The starting design, a 64-residue minibinder built largely from strands, had no reliably modelled position on its target, an EAL domain-containing protein from Pseudomonas. All structures and binding outcomes described here were predicted by a model, not measured.

Target sequence: MTSRAIKFHYAAFTPQLDISYRPIIDRRHDRLTGALALPRWSLDGMIVKPATLSAAESTEAVLRQIAEDYSGYLWACTNFSIRLELSPQTLLNQHFPEMVDSLLARYGIPAPAITFGLSSSSSRRQPVGASRINAPPLSIAALARRYFSIANEAQTVPR

Starting binder: PKIKIEKEKIGDLIVSTAIDEETGLPVLVFRSDIPFEVEQTEDGNLLIQYFFKVGVLYVEIDLN

Predicted structure:
């Protein structure tokens, strides 16, 4: 009887995770090259921080959900990556690469399918090229539909 | 900013320091015992590549 006996359980709070995706477009080739994952935690309709989860636990929950979205909708994508922004505490930790490798393997995400970045603080300006064009966040289904509409136009029905 | 990457190995730990060429001051320091490389992209971001047995993990950092 193992990890369950060790966990703290806060019965009053079970925040729900939802991920929307902001498309990333390569303007030189007018191609969808990826999407920024925008995790949002909510409790009773209010946006919250998952205060009961460590940074590692929060990252694992997000990666698990990304894996479900990837396997359900994006399994046939090529040259496409999901971008996930993490805190400096998480991303610059010397054990971060090993943790991510094990999580990607556990949830079946190919390493090329995901890219990590450093989240910016609210005090920083964010006028970088692709990020200045704030396309609306999409559900995973809408993101996939946008990706495959370009590919489907290039594909014909067999024969 | 334009970035110079200085790399050293301390025991089994690889340390790469991203230095702002104009100020001479470090911006970020990366430490890992997994082999990795750091370079600056054409867009000015830092790209880190971690080399696992079965693949390469990409991390990209916006420096603005």
């Amino acid at each position: 009887m193992t990890s369950r006996a060790i966990k703290f359980h806060y019965a009053a709070f079970t925040p729900q995770l939802d991920i929307s995706y902001r498309p990333i477009i390569d303007r030189r080739h007018d191609r969808l090259t990826g999407a920024l994952a925008l995790p949002r935690w909510s409790l009773d309709g209010m946006i919250v921080k998952p205060a009961t989860l460590s940074a590692a636990e929060s990252t694992e929950a997000v990666l698990r959900q990304i894996a479900e979205d990837y396997s359900g909708y994006l399994w046939a994508c090529t040259n496409f990556s999901i971008r996930l922004e993490l805190s400096p505490q998480t991303l610059l930790n010397q054990h971060f690469p090993e943790m991510v490798d094990s999580l990607l393997a556990r949830y079946g995400i190919p390493a090329p399918a995901i890219t990590f970045g450093l989240s910016s603080s609210s005090s920083r300006r964010q006028p970088v090229g692709a990020s200045r064009i704030n396309a609306p966040p999409l559900s995973i289904a809408a993101l996939a539909r946008r990706y495959f509409s370009i590919a489907n136009e290039a594909q014909t029905v067999p024969r | 900013p334009k970035i110079k990457i200085e790399k050293e190995k301390i025991g089994d730990l690889i340390v790469s320091t991203a230095i702002d060429e104009e100020t001479g001051l470090p911006v970020l320091v990366f430490r890992s015992d997994i082999p990795f490389e750091v370079e600056q992209t054409e867009d000015g971001n830092l790209l880190i590549q971690y080399f696992f047995k079965v693949g390469v993990l990409y991390v990209e950092i916006d420096l603005n």

## Variant 1: Y50I

Y50I, in the binder's fifth strand, was predicted to be harmful. It exchanged an aromatic ring for a smaller, branched side chain. Neither design settled convincingly on the target, so no particular contact could be blamed.

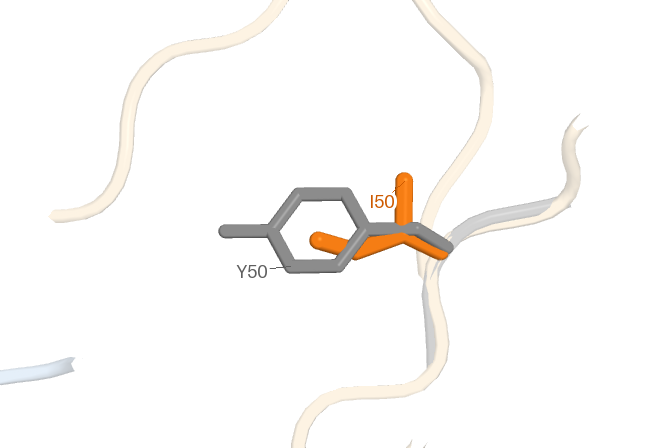
Y50I, with the old binder laid onto the new pose, the old side chain gray and the new one orange; target residues, blue in other close-ups, are too distant to be drawn. These views use one predicted model apiece and draw its polar contacts as dashes; the text goes by what most predictions agree on, which may be fewer bonds.

## Variant 2: L57R

In the sixth strand, L57R was also predicted to be harmful. Putting a long, charged side chain in place of a hydrophobic one can disrupt packing, but the binder's placement remained too uncertain to confirm that here.

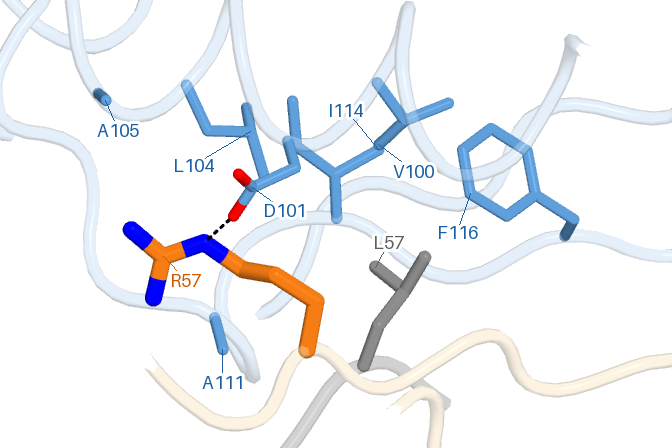
L57R with target residues including V100, L104, A111, I114 and F116.

## Variant 3: Y50M

The prediction for Y50M was again harmful. Flexible methionine, like isoleucine, fell short of tyrosine in the fifth strand, with no dependable pose to show why.

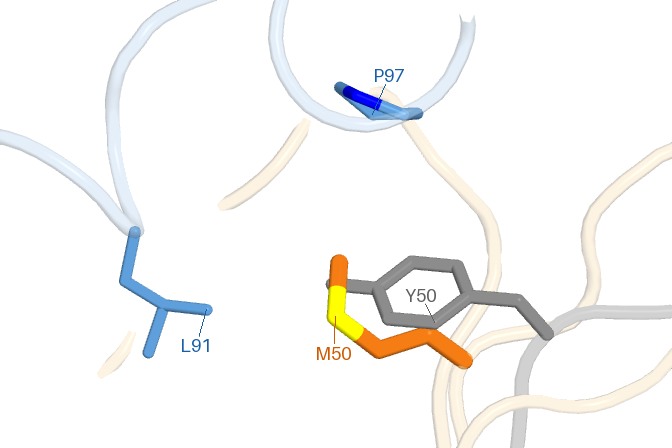
Y50M with target L91 and P97.

## Variant 4: E8I+I34K+Y50F+N64K

Together, E8I+I34K+Y50F+N64K were predicted to be harmful. They removed a first-strand charge and the hydroxyl at position 50, and put lysines at two loop positions. The binder's placement was still unresolved, their effects could not be separated, and the starting design stayed ahead.

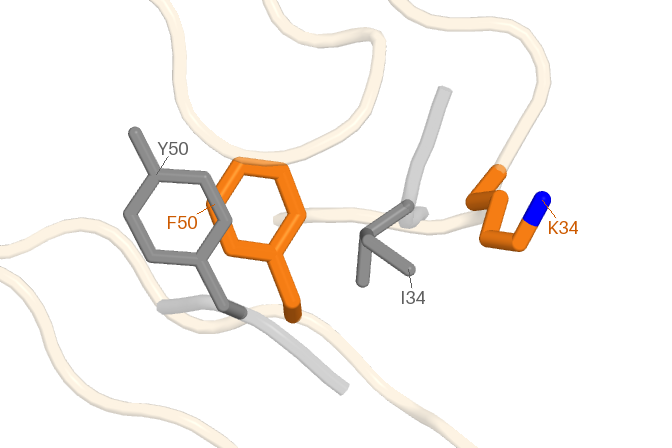
Y50F and I34K, with the old binder laid onto the new pose and no target residue near enough to draw.

## Variant 5: F52M

F52M, in the loop after the fifth strand, was predicted to be helpful and gave the best design so far. The binder now took a well-defined position, with M52 resting against P97 and D101 on a target helix. Methionine's flexibility may have eased the fit in this background, although there were no trustworthy earlier contacts for comparison.

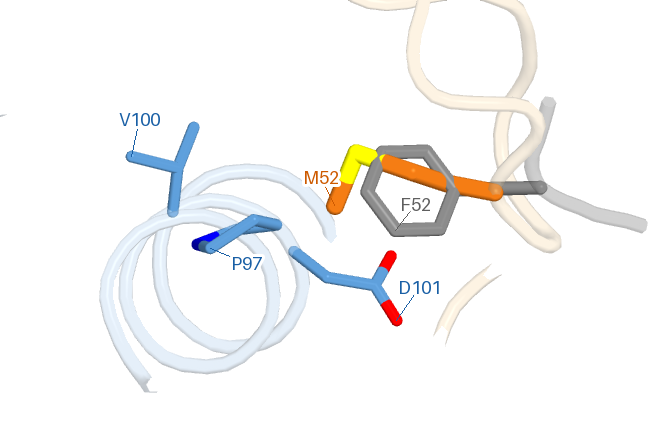
F52M with target P97, V100 and D101.

## Variant 6: Y58K

Y58K was predicted to be very helpful and was carried forward. Tyrosine and lysine made the same backbone hydrogen bond to target F116, pairing the binder's sixth strand with a target strand.

The differences lay elsewhere. Binder K53 now leaned on target D101, the backbone of binder V54 hydrogen-bonded to that same aspartate, and binder E60 formed a salt bridge with target R83. Binder F30 lost its contact with target L92. Removing the bulky ring may have let the strand and its preceding loop seat better, but the contacts of position 58 alone did not explain so large a gain.

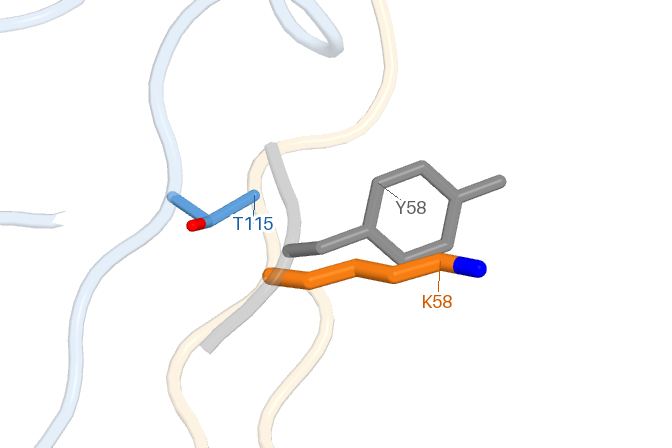
Y58K beside target T115.

## Variant 7: L13D

L13D, in the second strand, was predicted to be harmful. Leucine had only grazed target Q94, and aspartate made no lasting contact with the target. So small a loss hardly explained the result; aspartate's poor suitability for strands may have mattered more.

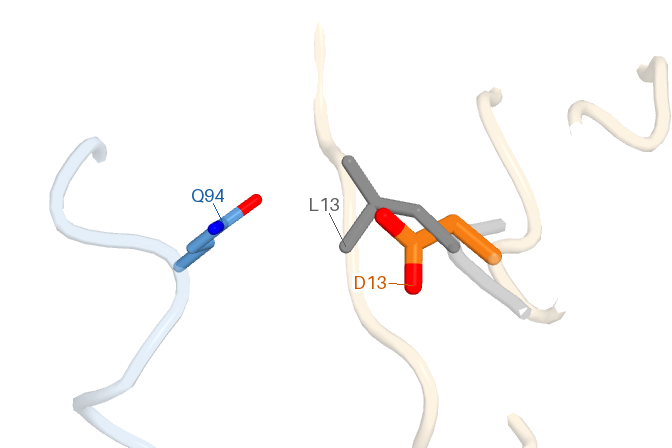
L13D near target Q94.

## Variant 8: K53S

The loop substitution K53S was predicted to be helpful and joined the best design so far. Both residues hydrogen-bonded to target D101 through their backbone, but where lysine otherwise just lay against it, serine added a side-chain hydrogen bond. A short hydroxyl group, held close to the carboxylate, apparently suited this spot better than a long, mobile positive charge.

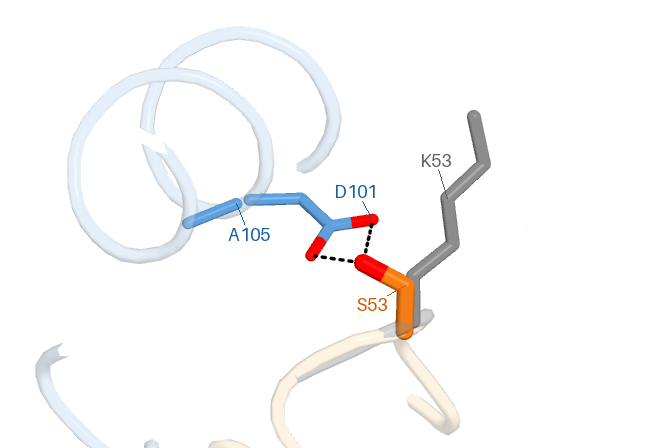
K53S with target D101 and A105.

## Variant 9: E60G+L63F

The pair E60G+L63F was predicted to be harmful. Glycine kept the sixth strand's backbone hydrogen bonds to target F116 and L118 but gave up the salt bridge to target R83. Near the binder's end, phenylalanine lost leucine's faint contact with target S120. Binder M52 gained packing against target P97, evidently without compensating. The missing salt bridge and glycine's floppiness within a strand were plausible causes, though neither substitution was tested alone.

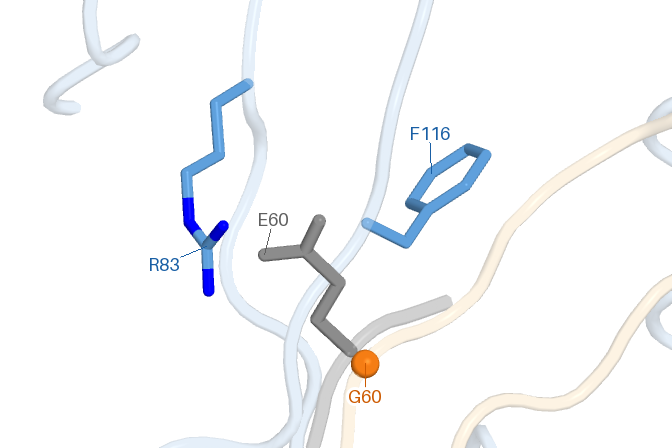
E60G with target R83 and F116.

## Variant 10: R31L+V54L+I61V+D62A

R31L+V54L+I61V+D62A was predicted to be very harmful. In the loop, binder V54 had nestled among target L104, A105 and A111. Leucine lay against target A105 and G108 instead, keeping the backbone bond to A111 but losing the one to D101. In the sixth strand, shortening I61 to valine preserved contact with target L118 but not L91.

Position 31 still skimmed target L92 and Q94, position 62 kept its backbone bond to target L118, and binder M52 picked up target P97. The losses thus pointed to poorer hydrophobic fit at 54 and 61, without isolating either.

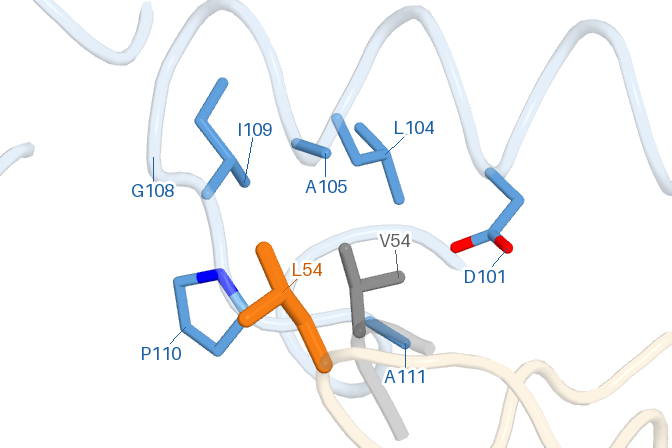
V54L with target residues including D101, L104, A105, G108 and A111.

## Variant 11: F30L+M52F

F30L+M52F was predicted to be helpful, and both substitutions were kept. In the third strand, leucine met target L91 just as phenylalanine had. The restored F52 covered target P97 as well as the V100 and D101 that methionine had reached. Binder L57 gained contacts with target A111 and I114, while binder V54 lost its backbone bond to target D101 and binder V59 parted from target L91.

Since methionine had been preferred at 52 in the starting design, either the ring fitted better in the altered binder or F30L supplied the benefit.

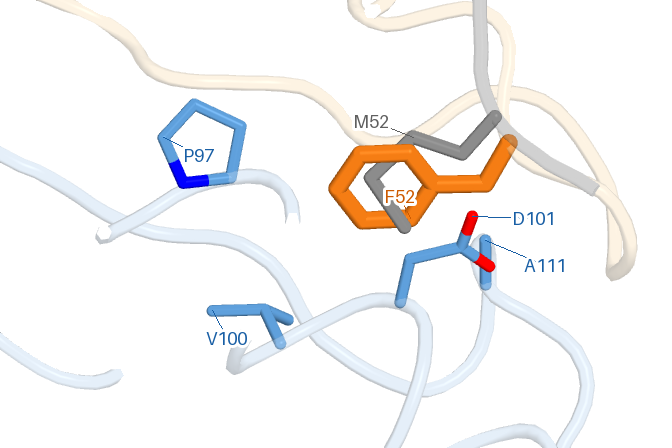
M52F with target P97, V100, D101 and A111.

## Variant 12: L57I

L57I was predicted to be harmful. From the sixth strand, leucine had reached target V100, A111, I114 and F116, spanning helical and strand surfaces. Isoleucine kept target A111 and F116 and added L104, but lost V100 and I114. The backbone bond between binder V54 and target A111 also disappeared. The two side chains are equal in size, so branching next to the backbone probably made the poorer shape for this hydrophobic patch.

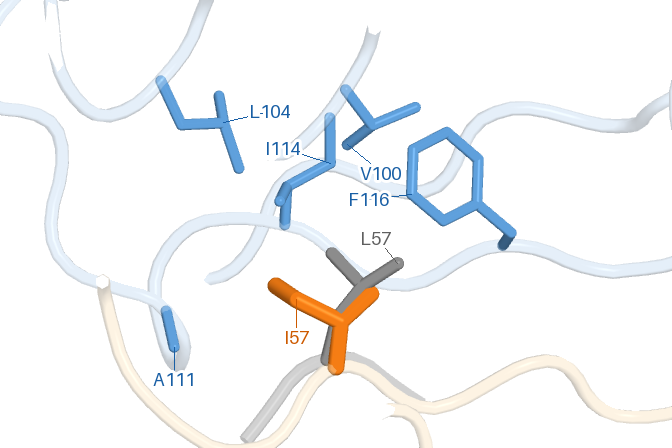
L57I among target V100, L104, A111, I114 and F116.

## Variant 13: V29M+F52I+V59F+E60N

The combination V29M+F52I+V59F+E60N was predicted to be harmful. Position 29 stayed at the fringe of target L92. Isoleucine at 52 kept target D101 but traded P97 and V100 for A111. Asparagine at 60 lost both the salt bridge to target R83 and the backbone bond to target L118.

Phenylalanine at 59 extended beyond target F116 to L86, L91 and F96, and binder I61 gained target G117. However, binder L30 and I48 both lost target L91, and binder L57 lost target A111. The new ring may have displaced its neighbours, but its effect could not be separated from the others.

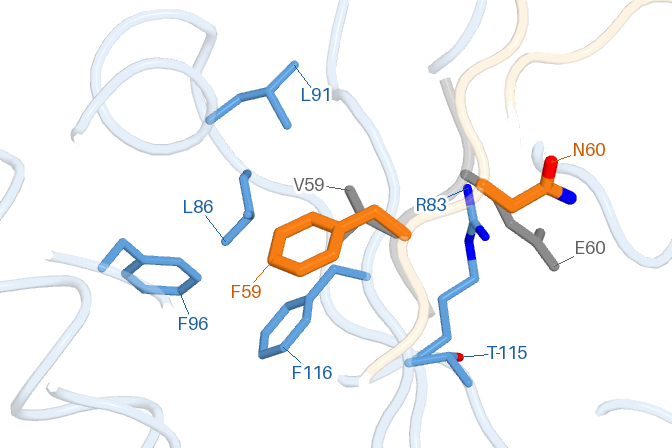
E60N and V59F with target R83, L86, L91, F96, T115 and F116.

## Variant 14: V54T

V54T was predicted to be harmless but no improvement, so valine stayed. Threonine kept the backbone bond to target A111 and lay against target P110 in place of L104, A105 and A111. Packing on target A111 also passed from binder L57 to F52. Threonine's valine-like size and branching may explain why the loop tolerated it.

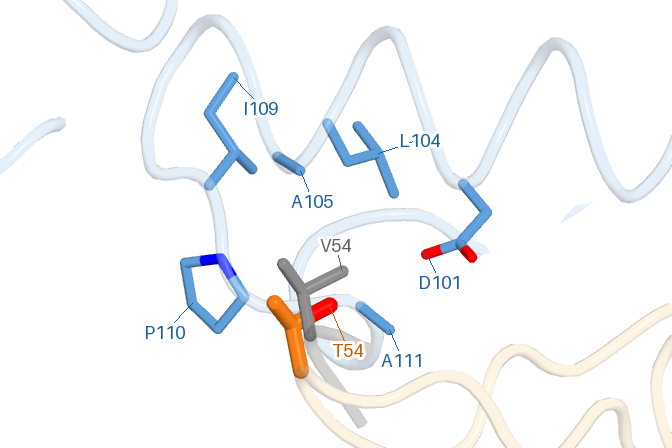
V54T with target residues including L104, A105, P110 and A111.

## Variant 15: I34M

In the loop after the third strand, I34M was predicted to be neutral and was not retained. Both side chains rested on target P97, E98 and D101, suggesting that this helix surface accepted either hydrophobic shape.

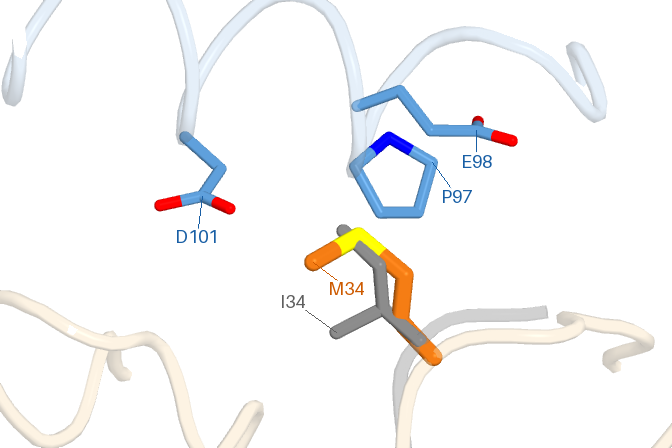
I34M with target P97, E98 and D101.

## Variant 16: T23K

T23K was likewise predicted to be harmless, leaving the best design so far unchanged. Neither residue made persistent contact with the target from this loop, consistent with the lack of effect.

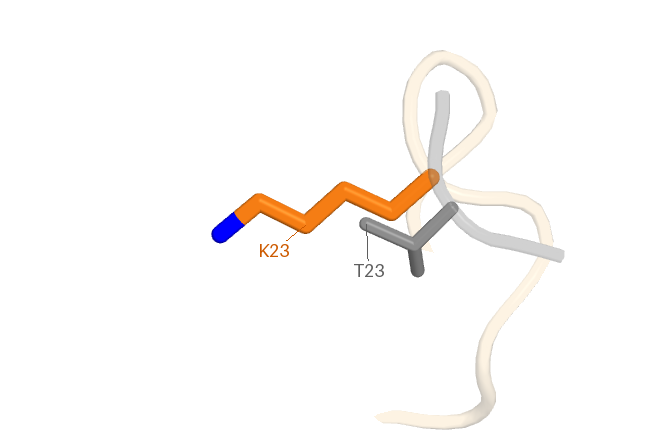
T23K, with no target residue close enough to draw.

## Variant 17: L28F+D33R+E60F+D62N

L28F+D33R+E60F+D62N was predicted to be helpful, and all four were kept. Binder loop residue D33 had placed a negative charge near target E98; arginine lay against that glutamate and presumably relieved the repulsion. Phenylalanine at 60 exchanged the salt bridge to target R83 for packing on target T115, while preserving the backbone bonds to target F116 and L118. The salt bridge was therefore dispensable in this setting.

Position 28, formerly brushing target L91 and L92, now brushed only L92, and position 62 went from a backbone bond with target L118 to a glancing contact. Binder S32 gained target P97, while binder L57 lost target V100 and A111. Charge relief and the new ring were both plausible contributors, but neither was isolated.

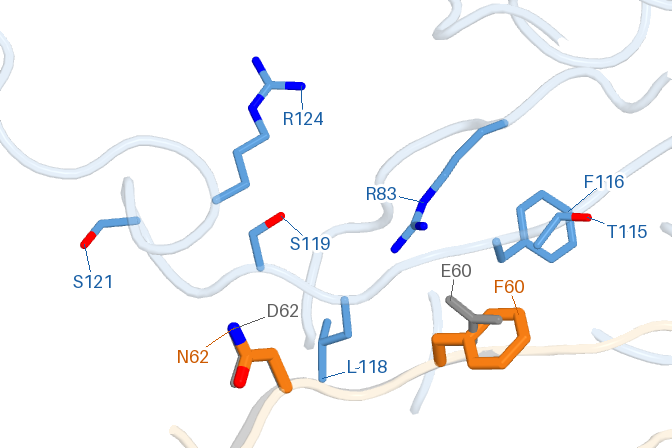
E60F and D62N with target residues including R83, T115, F116 and L118.

## The best design and what the target favors

Variant 17 was the best overall and was predicted to bind far better than the start. It carried L28F+F30L+D33R+K53S+Y58K+E60F+D62N, with position 52 back at phenylalanine.

Final binder: PKIKIEKEKIGDLIVSTAIDEETGLPVFVLRSRIPFEVEQTEDGNLLIQYFFSVGVLKVFINLN

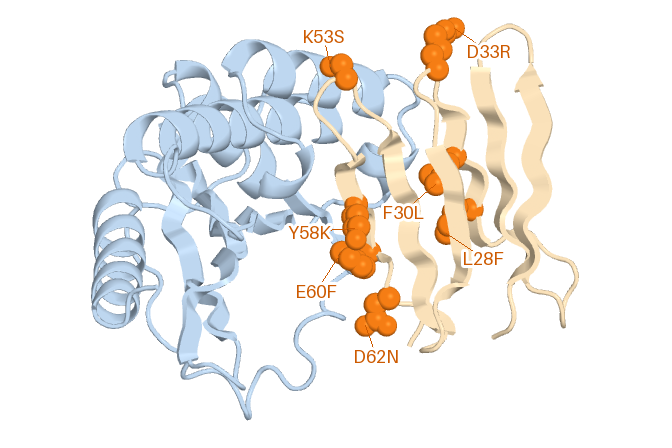
The whole final complex, with the target pale blue, the binder pale orange and side chains that differ from the start as orange spheres.

The predictions favored a binder that paired its sixth strand with target F116 and L118 through the backbone at positions 58 and 60. Lysine was much better than tyrosine at 58. At 60, glutamate and phenylalanine served, whereas glycine and asparagine, both poor strand formers, appeared only in harmful combinations. Hydrophobic side chains flanked this pairing: binder L57 against target I114 and F116, binder V59 against target F116, and binder L30, I48 and I61 around target L91.

Along the target helix from P97 to A105, the favored binder offered hydrophobic residues at 34 and 52, tyrosine at 50, serine at 53 to hydrogen-bond with target D101, and compact valine or threonine at 54. The predictions argued against arginine or isoleucine at 57, isoleucine or methionine at 50, and aspartate at 13. More tentatively, since the evidence came from combined substitutions, they disfavored a larger residue at 54, a smaller one at 61, and a negative charge at 33 beside target E98.